The target was an MmcQ/YjbR family DNA-binding protein from Gammaproteobacteria.

Target sequence: MNRKELINYIKENYNAEPECLWIKYPNYIVFRHNSNSKWFAAIMDVLESKLSDNGSRNMVDVINLKVMPNLTGSLRLKKGVYPAYHMNKEHWISISLSSEFDDNELKSLISESYNLTQ

Starting binder sequence: EEIDYAEESEEEYKKLRQKALKELKKFAIKLKKAGFTPKEFYEIGREVVGKGKKHVTFAMEDAIDYFDALNQ

Predicted starting complex, target first:
Amino acid sequence: MNRKELINYIKENYNAEPECLWIKYPNYIVFRHNSNSKWFAAIMDVLESKLSDNGSRNMVDVINLKVMPNLTGSLRLKKGVYPAYHMNKEHWISISLSSEFDDNELKSLISESYNLTQ
Amino acid sequence: EEIDYAEESEEEYKKLRQKALKELKKFAIKLKKAGFTPKEFYEIGREVVGKGKKHVTFAMEDAIDYFDALNQ
């Protein structure tokens, strides 16, 4: 699922509008609960080298999702999953959208992030 | 040759974010005592501490969790 498909999926399935909070970072988008304003997803463009020591100098899109803290270690063993870029690495992970990460698993993790941030 | 100042080191970013979080936690205690909701805290915090600043805005995400965890 690419960036545009993912944005549309979240808009349609969570009744949430993407928000750009930073003028200097026009591709940084957040989705938050209307009730409490907590973020349940953030989409950013990041140098791959910022995600891992062996990352390329190519820009990749990532989605940051909240997960149970005891699962961050195991999730980061999966291909395309990293310690969260710019967010609390104990509670968040980053998933590369240029990886072959399973779409159904991604949708499940978005649902979990939404539930954890209610 | 261009120097990408928008790509500050992860260490510098982390220090700035922690500093902002520490101040936001102090603010959270005051607003929680005053009876503000998490939504109100988020909106006020963004306006007071400078919307558009990257490290502050990301620090707000941890600060709202801290605010919410403060029991009434």
């Amino acid at each position: 699922m690419n960036r545009k498909e993912l944005i549309n999926y979240i808009k349609e399935n969570y009744n949430a509008e993407p928000e750009c909070l930073w003028i200097k970072y026009p591709n940084y988008i957040v989705f938050r609960h209307n009730s409490n304003s907590k973020w349940f997803a953030a989409i950013m463009d990041v140098l791959e080298s910022k995600l891992s020591d062996n990352g390329s100098r190519n820009m990749v899109d990532v989605i940051n999702l909240k997960v149970m803290p005891n699962l961050t270690g195991s999730l980061r063993l999966k291909k395309g999953v990293y310690p969260a870029y710019h967010m609390n690495k104990e509670h968040w992970i980053s998933i590369s959208l240029s990886s072959e990460f399973d779409d159904n698993e991604l949708k499940s993790l978005i649902s979990e992030s939404y539930n954890l941030t209610q | 040759e261009e120097i990408d100042y928008a790509e500050e080191s992860e260490e510098e970013y982390k220090k700035l974010r922690q500093k902002a979080l520490k101040e936001l936690k102090k603010f959270a205690i005051k607003l929680k005592k005053a009876g503000f909701t998490p939504k109100e805290f988020y909106e006020i915090g963004r306006e007071v501490v400078g919307k558009g600043k990257k490290h502050v805005t990301f620090a707000m995400e941890d600060a709202i969790d801290y605010f919410d965890a403060l029991n009434q």

All structures and binding outcomes described here were predicted by computation rather than measured.

## Trial 1: G52S/D62N

In the starting binder, the first parent sequence, loop residue Gly52 grazed target Trp22, while Asp62 in helix 3 hydrogen-bonded to target Asn88. G52S/D62N was computed to be strongly unfavorable. No reliable complex emerged, so the cost could not be traced to either the lost glycine flexibility or the lost charge.

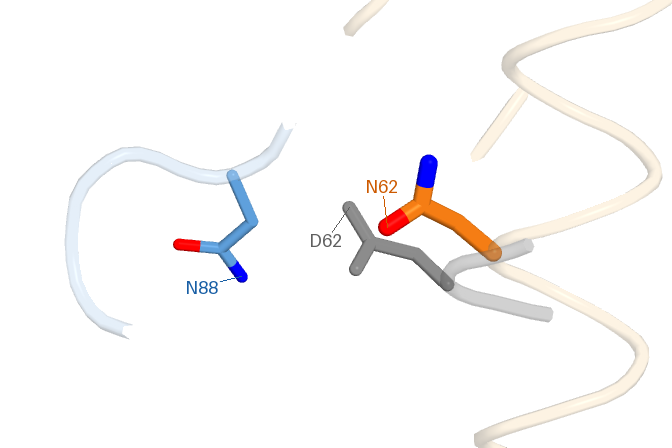
D62N overlaid on the parent's pose near target Asn88, with the old side chain gray, the new one orange and the target blue. These views use one predicted model apiece and draw its polar contacts as dashes; the text goes by what most predictions agree on, which may be fewer bonds.

## Trial 2: Y13L/Y42D

Binder Tyr13 in helix 1 hydrogen-bonded to the backbone of target His86. Tyr42 in helix 2 lay against target Arg32 and Ser37 and hydrogen-bonded to Trp39. Y13L/Y42D was expected to hurt badly, and the binder's placement became uncertain. Losing either ring or its hydroxyl could have been responsible.

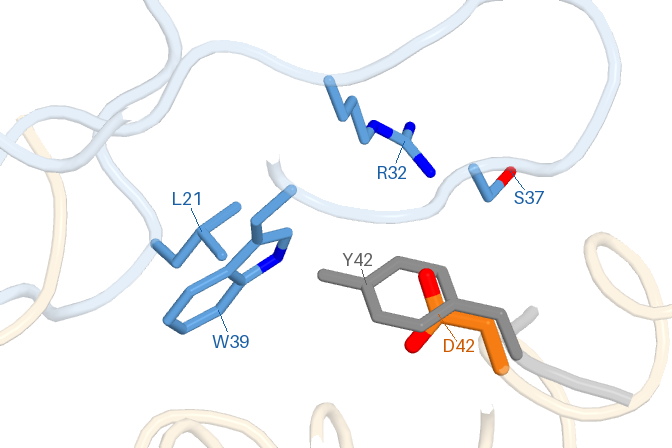
Y42D overlaid on the parent's pose, with target Leu21, Arg32, Ser37 and Trp39.

## Trial 3: E10S/K39S

E10S/K39S shortened binder Glu10 in helix 1, which skimmed target Tyr85, His86 and Lys89, and Lys39 in helix 2, which rested on target Asn36. The pair was computed to be highly unfavorable and gave no dependable pose. Such modest original contacts did not explain so large a penalty.

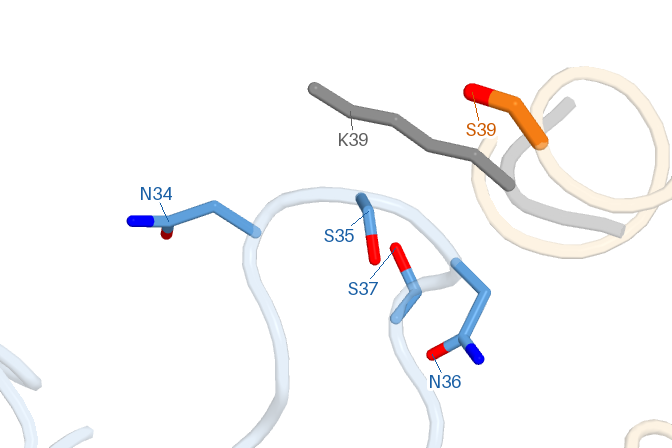
K39S overlaid on the parent's pose, beside target residues Asn34 to Ser37.

## Trial 4: E7F/E8P

In the binder's opening loop, Glu7 touched target Leu47 and Lys50, and Glu8 made a backbone hydrogen bond with that lysine. E7F/E8P was expected to hurt. The variant could not be placed with confidence; proline may have restricted the loop, although its effect was not isolated.

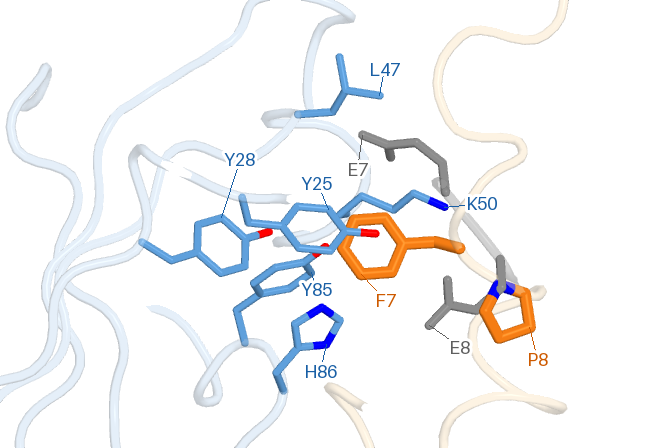
E7F/E8P with nearby target residues, including Leu47 and Lys50.

## Trial 5: Y13N/T57W

Y13N/T57W replaced the binder tyrosine on target His86, along with Thr57 in helix 3, which touched target Leu21, Trp22 and Trp39 and hydrogen-bonded to Trp22. The result was computed to be unfavorable. Both new residues kept the packing but lost the hydrogen bonds, and binder Lys54 lost its bond to target His86. New bonds elsewhere, to target Arg32 and Trp22, apparently did not compensate.

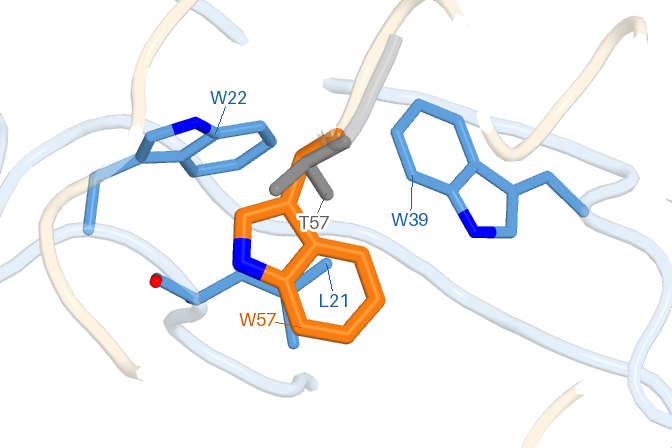
T57W beside target Leu21, Trp22 and Trp39.

## Trial 6: Y13F/D68E

Y13F/D68E removed the binder hydroxyl directed at target His86 and lengthened Asp68, a helix 3 residue salt-bridged to target Lys38. These swaps were expected to help, and the variant became the parent sequence. Phe13 still lay on His86, Glu68 kept the bridge, and binder Glu10 gained hydrogen bonds to His86 and packing against target Tyr85. Removing the hydroxyl may have let Glu10 approach, though either swap could have contributed.

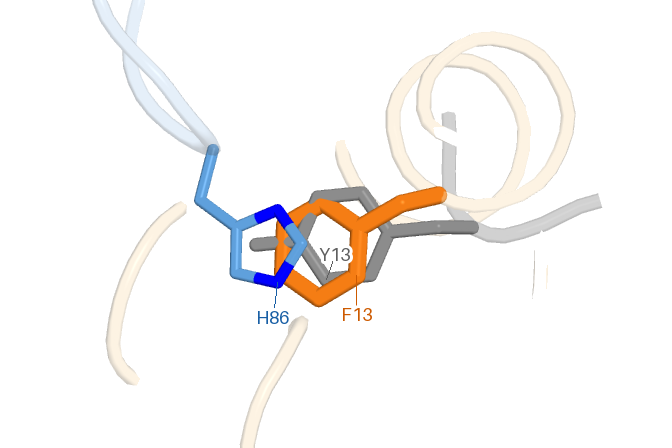
Y13F beside target His86.

## Trial 7: F13L

F13L exchanged the binder ring lying on target His86 for a branched aliphatic side chain. This single swap was computed to be very unfavorable. Leu13 still touched His86, but binder Glu10 lost its packing and hydrogen bonds there. A flat ring without a hydroxyl seemed to support that neighboring network better than hydrophobicity alone.

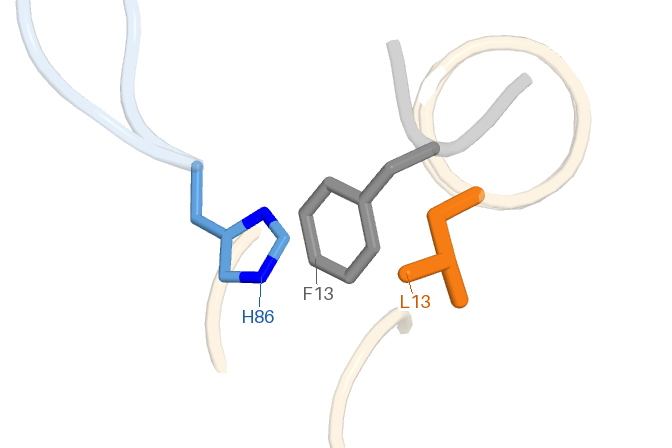
F13L beside target His86.

## Trial 8: E8Q/R17E

Binder Glu8 made a backbone hydrogen bond with target Lys50. Arg17 in helix 1 bonded to the target's His86 backbone and touched Met87, but sat near the like-charged Lys89. E8Q/R17E was expected to hurt. Both replacements made only glancing contact, suggesting that the lost interactions outweighed any relief of charge repulsion.

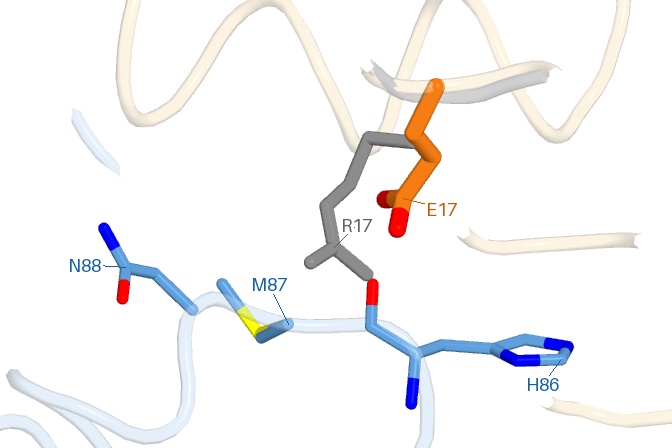
R17E with target His86, Met87 and Asn88.

## Trial 9: E10L/R17V

E10L/R17V made both binder Glu10 and Arg17 hydrophobic. Each had hydrogen-bonded to target His86, and Glu10 also formed a salt bridge with target Lys89. The combination was computed to be severely unfavorable, with no trustworthy pose. Neither new side chain could form hydrogen bonds, a plausible handicap beside this target loop.

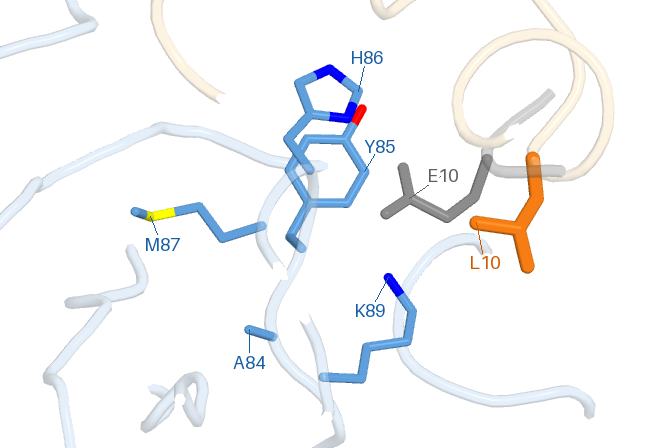
E10L overlaid on the parent's pose, near target Tyr85, His86 and Lys89.

## Trial 10: F58Y

Binder Phe58 in helix 3 nestled among target Trp22, Trp39, Met44, His86 and Met87. F58Y added a hydroxyl to its ring. The swap was expected to hurt greatly, and no convincing complex was predicted. This largely nonpolar pocket may have lacked either room or a hydrogen-bonding partner for the extra group.

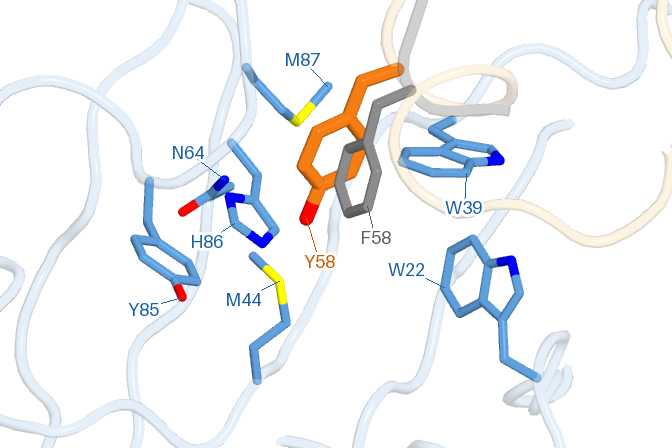
F58Y overlaid on the parent's pose, among target Trp22, Trp39, Met44, His86 and Met87.

## Trial 11: E61L/D62E

In helix 3, binder Glu61 lay against target Trp39 and Met87 and bonded to the Trp39 backbone, while Asp62 bonded to target Asn88. E61L/D62E was computed to be strongly unfavorable. Leucine's shape or the longer acid might have fitted poorly, but the pose was too uncertain to tell.

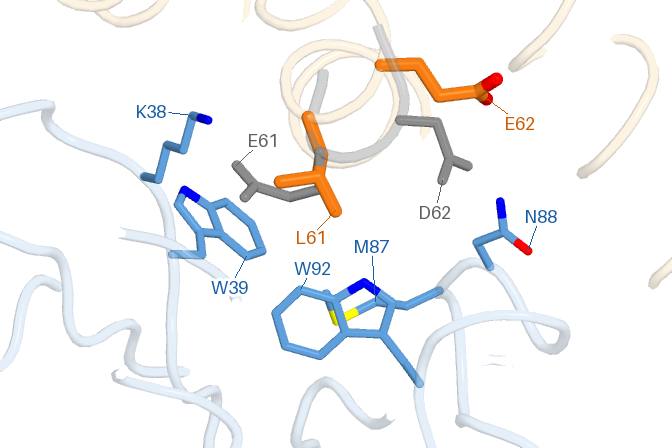
E61L/D62E with target Lys38, Trp39, Met87, Asn88 and Trp92.

## Trial 12: E61P

E61P changed only binder Glu61, the residue on target Trp39 and Met87. It was expected to help substantially and entered the parent sequence. Pro61 kept that packing without the hydrogen bond, while binder Tyr42 gained packing against target Arg32 and Trp39, and binder Phe58 against target Tyr28. Proline often disrupts helices, but here its compact ring may have let the nonpolar surfaces settle together without burying a charge.

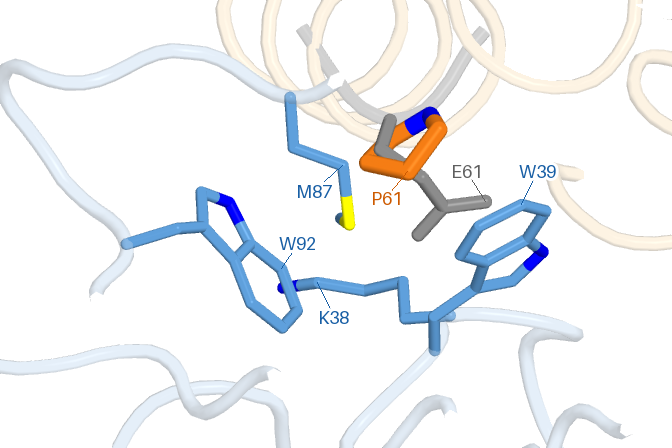
E61P with target Lys38, Trp39, Met87 and Trp92.

## Trial 13: D65W

Binder Asp65 in helix 3 formed salt bridges with target Lys38 and Lys66. D65W was computed to be highly unfavorable and left the binding mode unresolved. A bulky, neutral indole was probably a poor substitute for a small acid beside these positive charges.

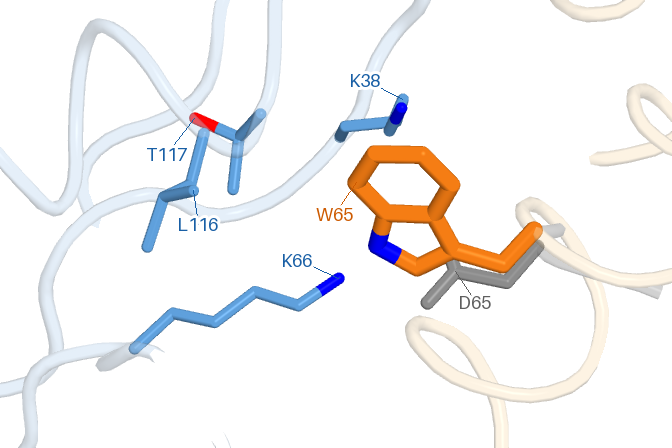
D65W overlaid on the parent's pose, near target Lys38 and Lys66.

## Trial 14: K14D/K54L

Binder Lys14 in helix 1 had no consistent target contact, whereas Lys54 in helix 3 touched target Trp22 and Tyr25 and hydrogen-bonded to His86. K14D/K54L was computed to be favorable and was carried forward. Asp14 formed a salt bridge with target Lys89, and Leu54 lay against target Trp22, Tyr25 and Tyr28. Binder Tyr5 and Gly52 also gained backbone hydrogen bonds with target Lys50 and Trp22, respectively. Better charge pairing, better nonpolar packing or both could explain the gain.

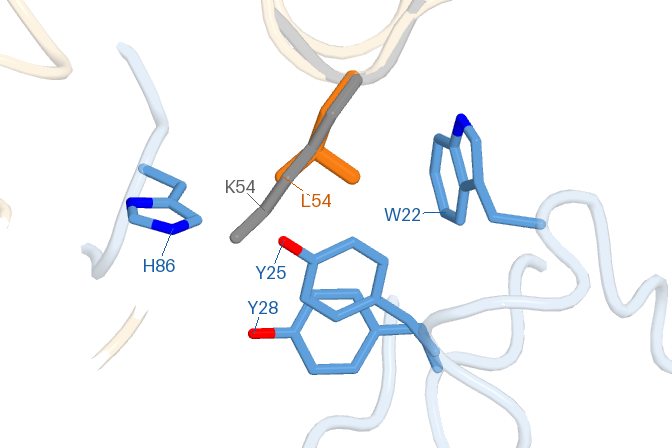
K54L with target Trp22, Tyr25, Tyr28 and His86.

## Trial 15: L54M/T57D

L54M/T57D altered binder Leu54, in that aromatic patch, and Thr57, which touched target Trp22 and Trp39. The pair was computed to be roughly neutral, so the parent sequence was retained. Met54 kept leucine's partners, and Asp57 hydrogen-bonded to Trp22 but left Trp39. The new bond may have offset losses that included binder Gly52's bond to Trp22.

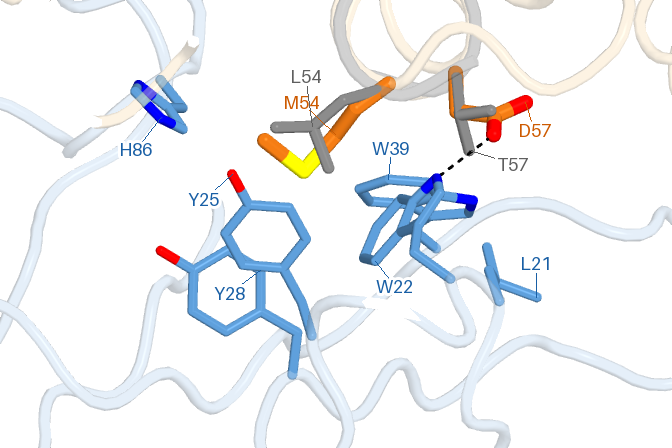
L54M/T57D with target Trp22, Tyr25, Tyr28 and Trp39.

## Trial 16: E68D

E68D shortened the binder acid that lay against target Lys38 and formed a salt bridge with it. The swap was expected to hurt severely, and no reliable pose remained. Glutamate's reach may have mattered in this parent sequence, but aspartate had made the same bridge in the starting binder, so contacts did not explain the size of the loss.

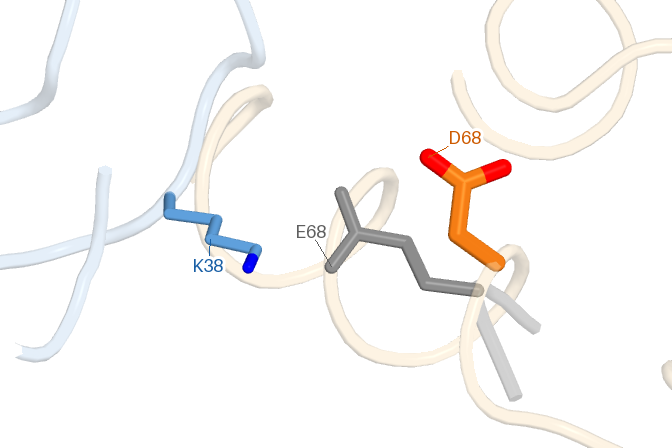
E68D overlaid on the parent's pose, beside target Lys38.

## Trial 17: K39Q/K53F

Binder Lys39 hydrogen-bonded to the backbone of target Asn34, and loop residue Lys53 brushed target Trp22. K39Q/K53F was computed to be unfavorable. Gln39 lost the bond, Phe53 still only brushed Trp22, and binder Tyr5 and Gly52 lost their backbone bonds to the target. The added ring apparently offered little in return.

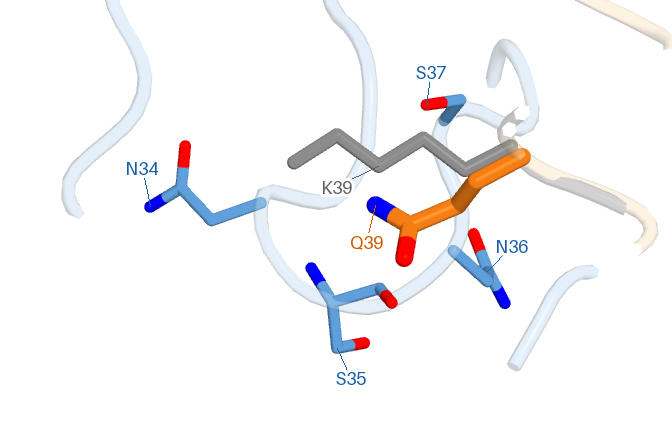
K39Q beside target residues Asn34 to Ser37.

## The resulting design

The best design overall came from trial 14 and carried Y13F/K14D/K54L/E61P/D68E. It was computed to be far more favorable than the start, with a confidently predicted interface.

Final binder sequence: EEIDYAEESEEEFDKLRQKALKELKKFAIKLKKAGFTPKEFYEIGREVVGKGKLHVTFAMPDAIDYFEALNQ

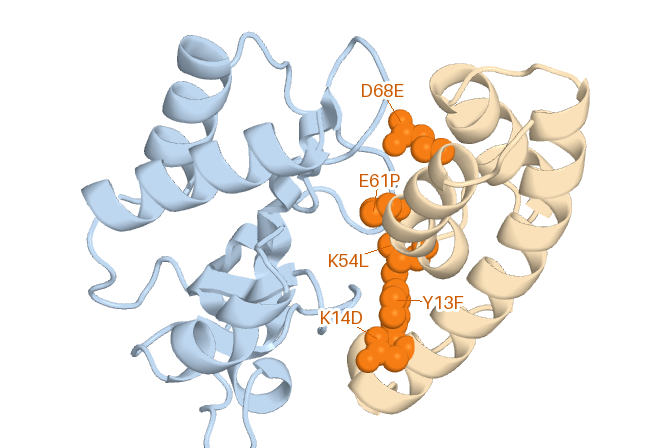
The final complex, with the target pale blue, the binder pale orange and side chains that differ from the start as orange spheres.

## What the predictions favored

The predictions favored a largely nonpolar center on binder helix 3: Phe58 in the target's aromatic and methionine-lined pocket, compact Pro61 against target Trp39 and Met87, and Leu54 on target Trp22, Tyr25 and Tyr28. Methionine at 54 was tolerated together with aspartate at 57. Binder Phe13 on target His86 and Tyr42 on target Trp39 extended this packing.

Around that center, they favored binder acids facing target lysines: Asp65 for Lys38 and Lys66, Glu68 for Lys38, and Glu10 and Asp14 for Lys89. Binder Arg17, Lys39 and Asp62 supplied hydrogen bonds to target loops, although none was varied alone.

The clearest things to avoid, each shown by a single swap in the binder, were a hydroxyl on the ring at 58, leucine in place of the ring at 13, a bulky neutral residue at 65 and a shorter acid at 68.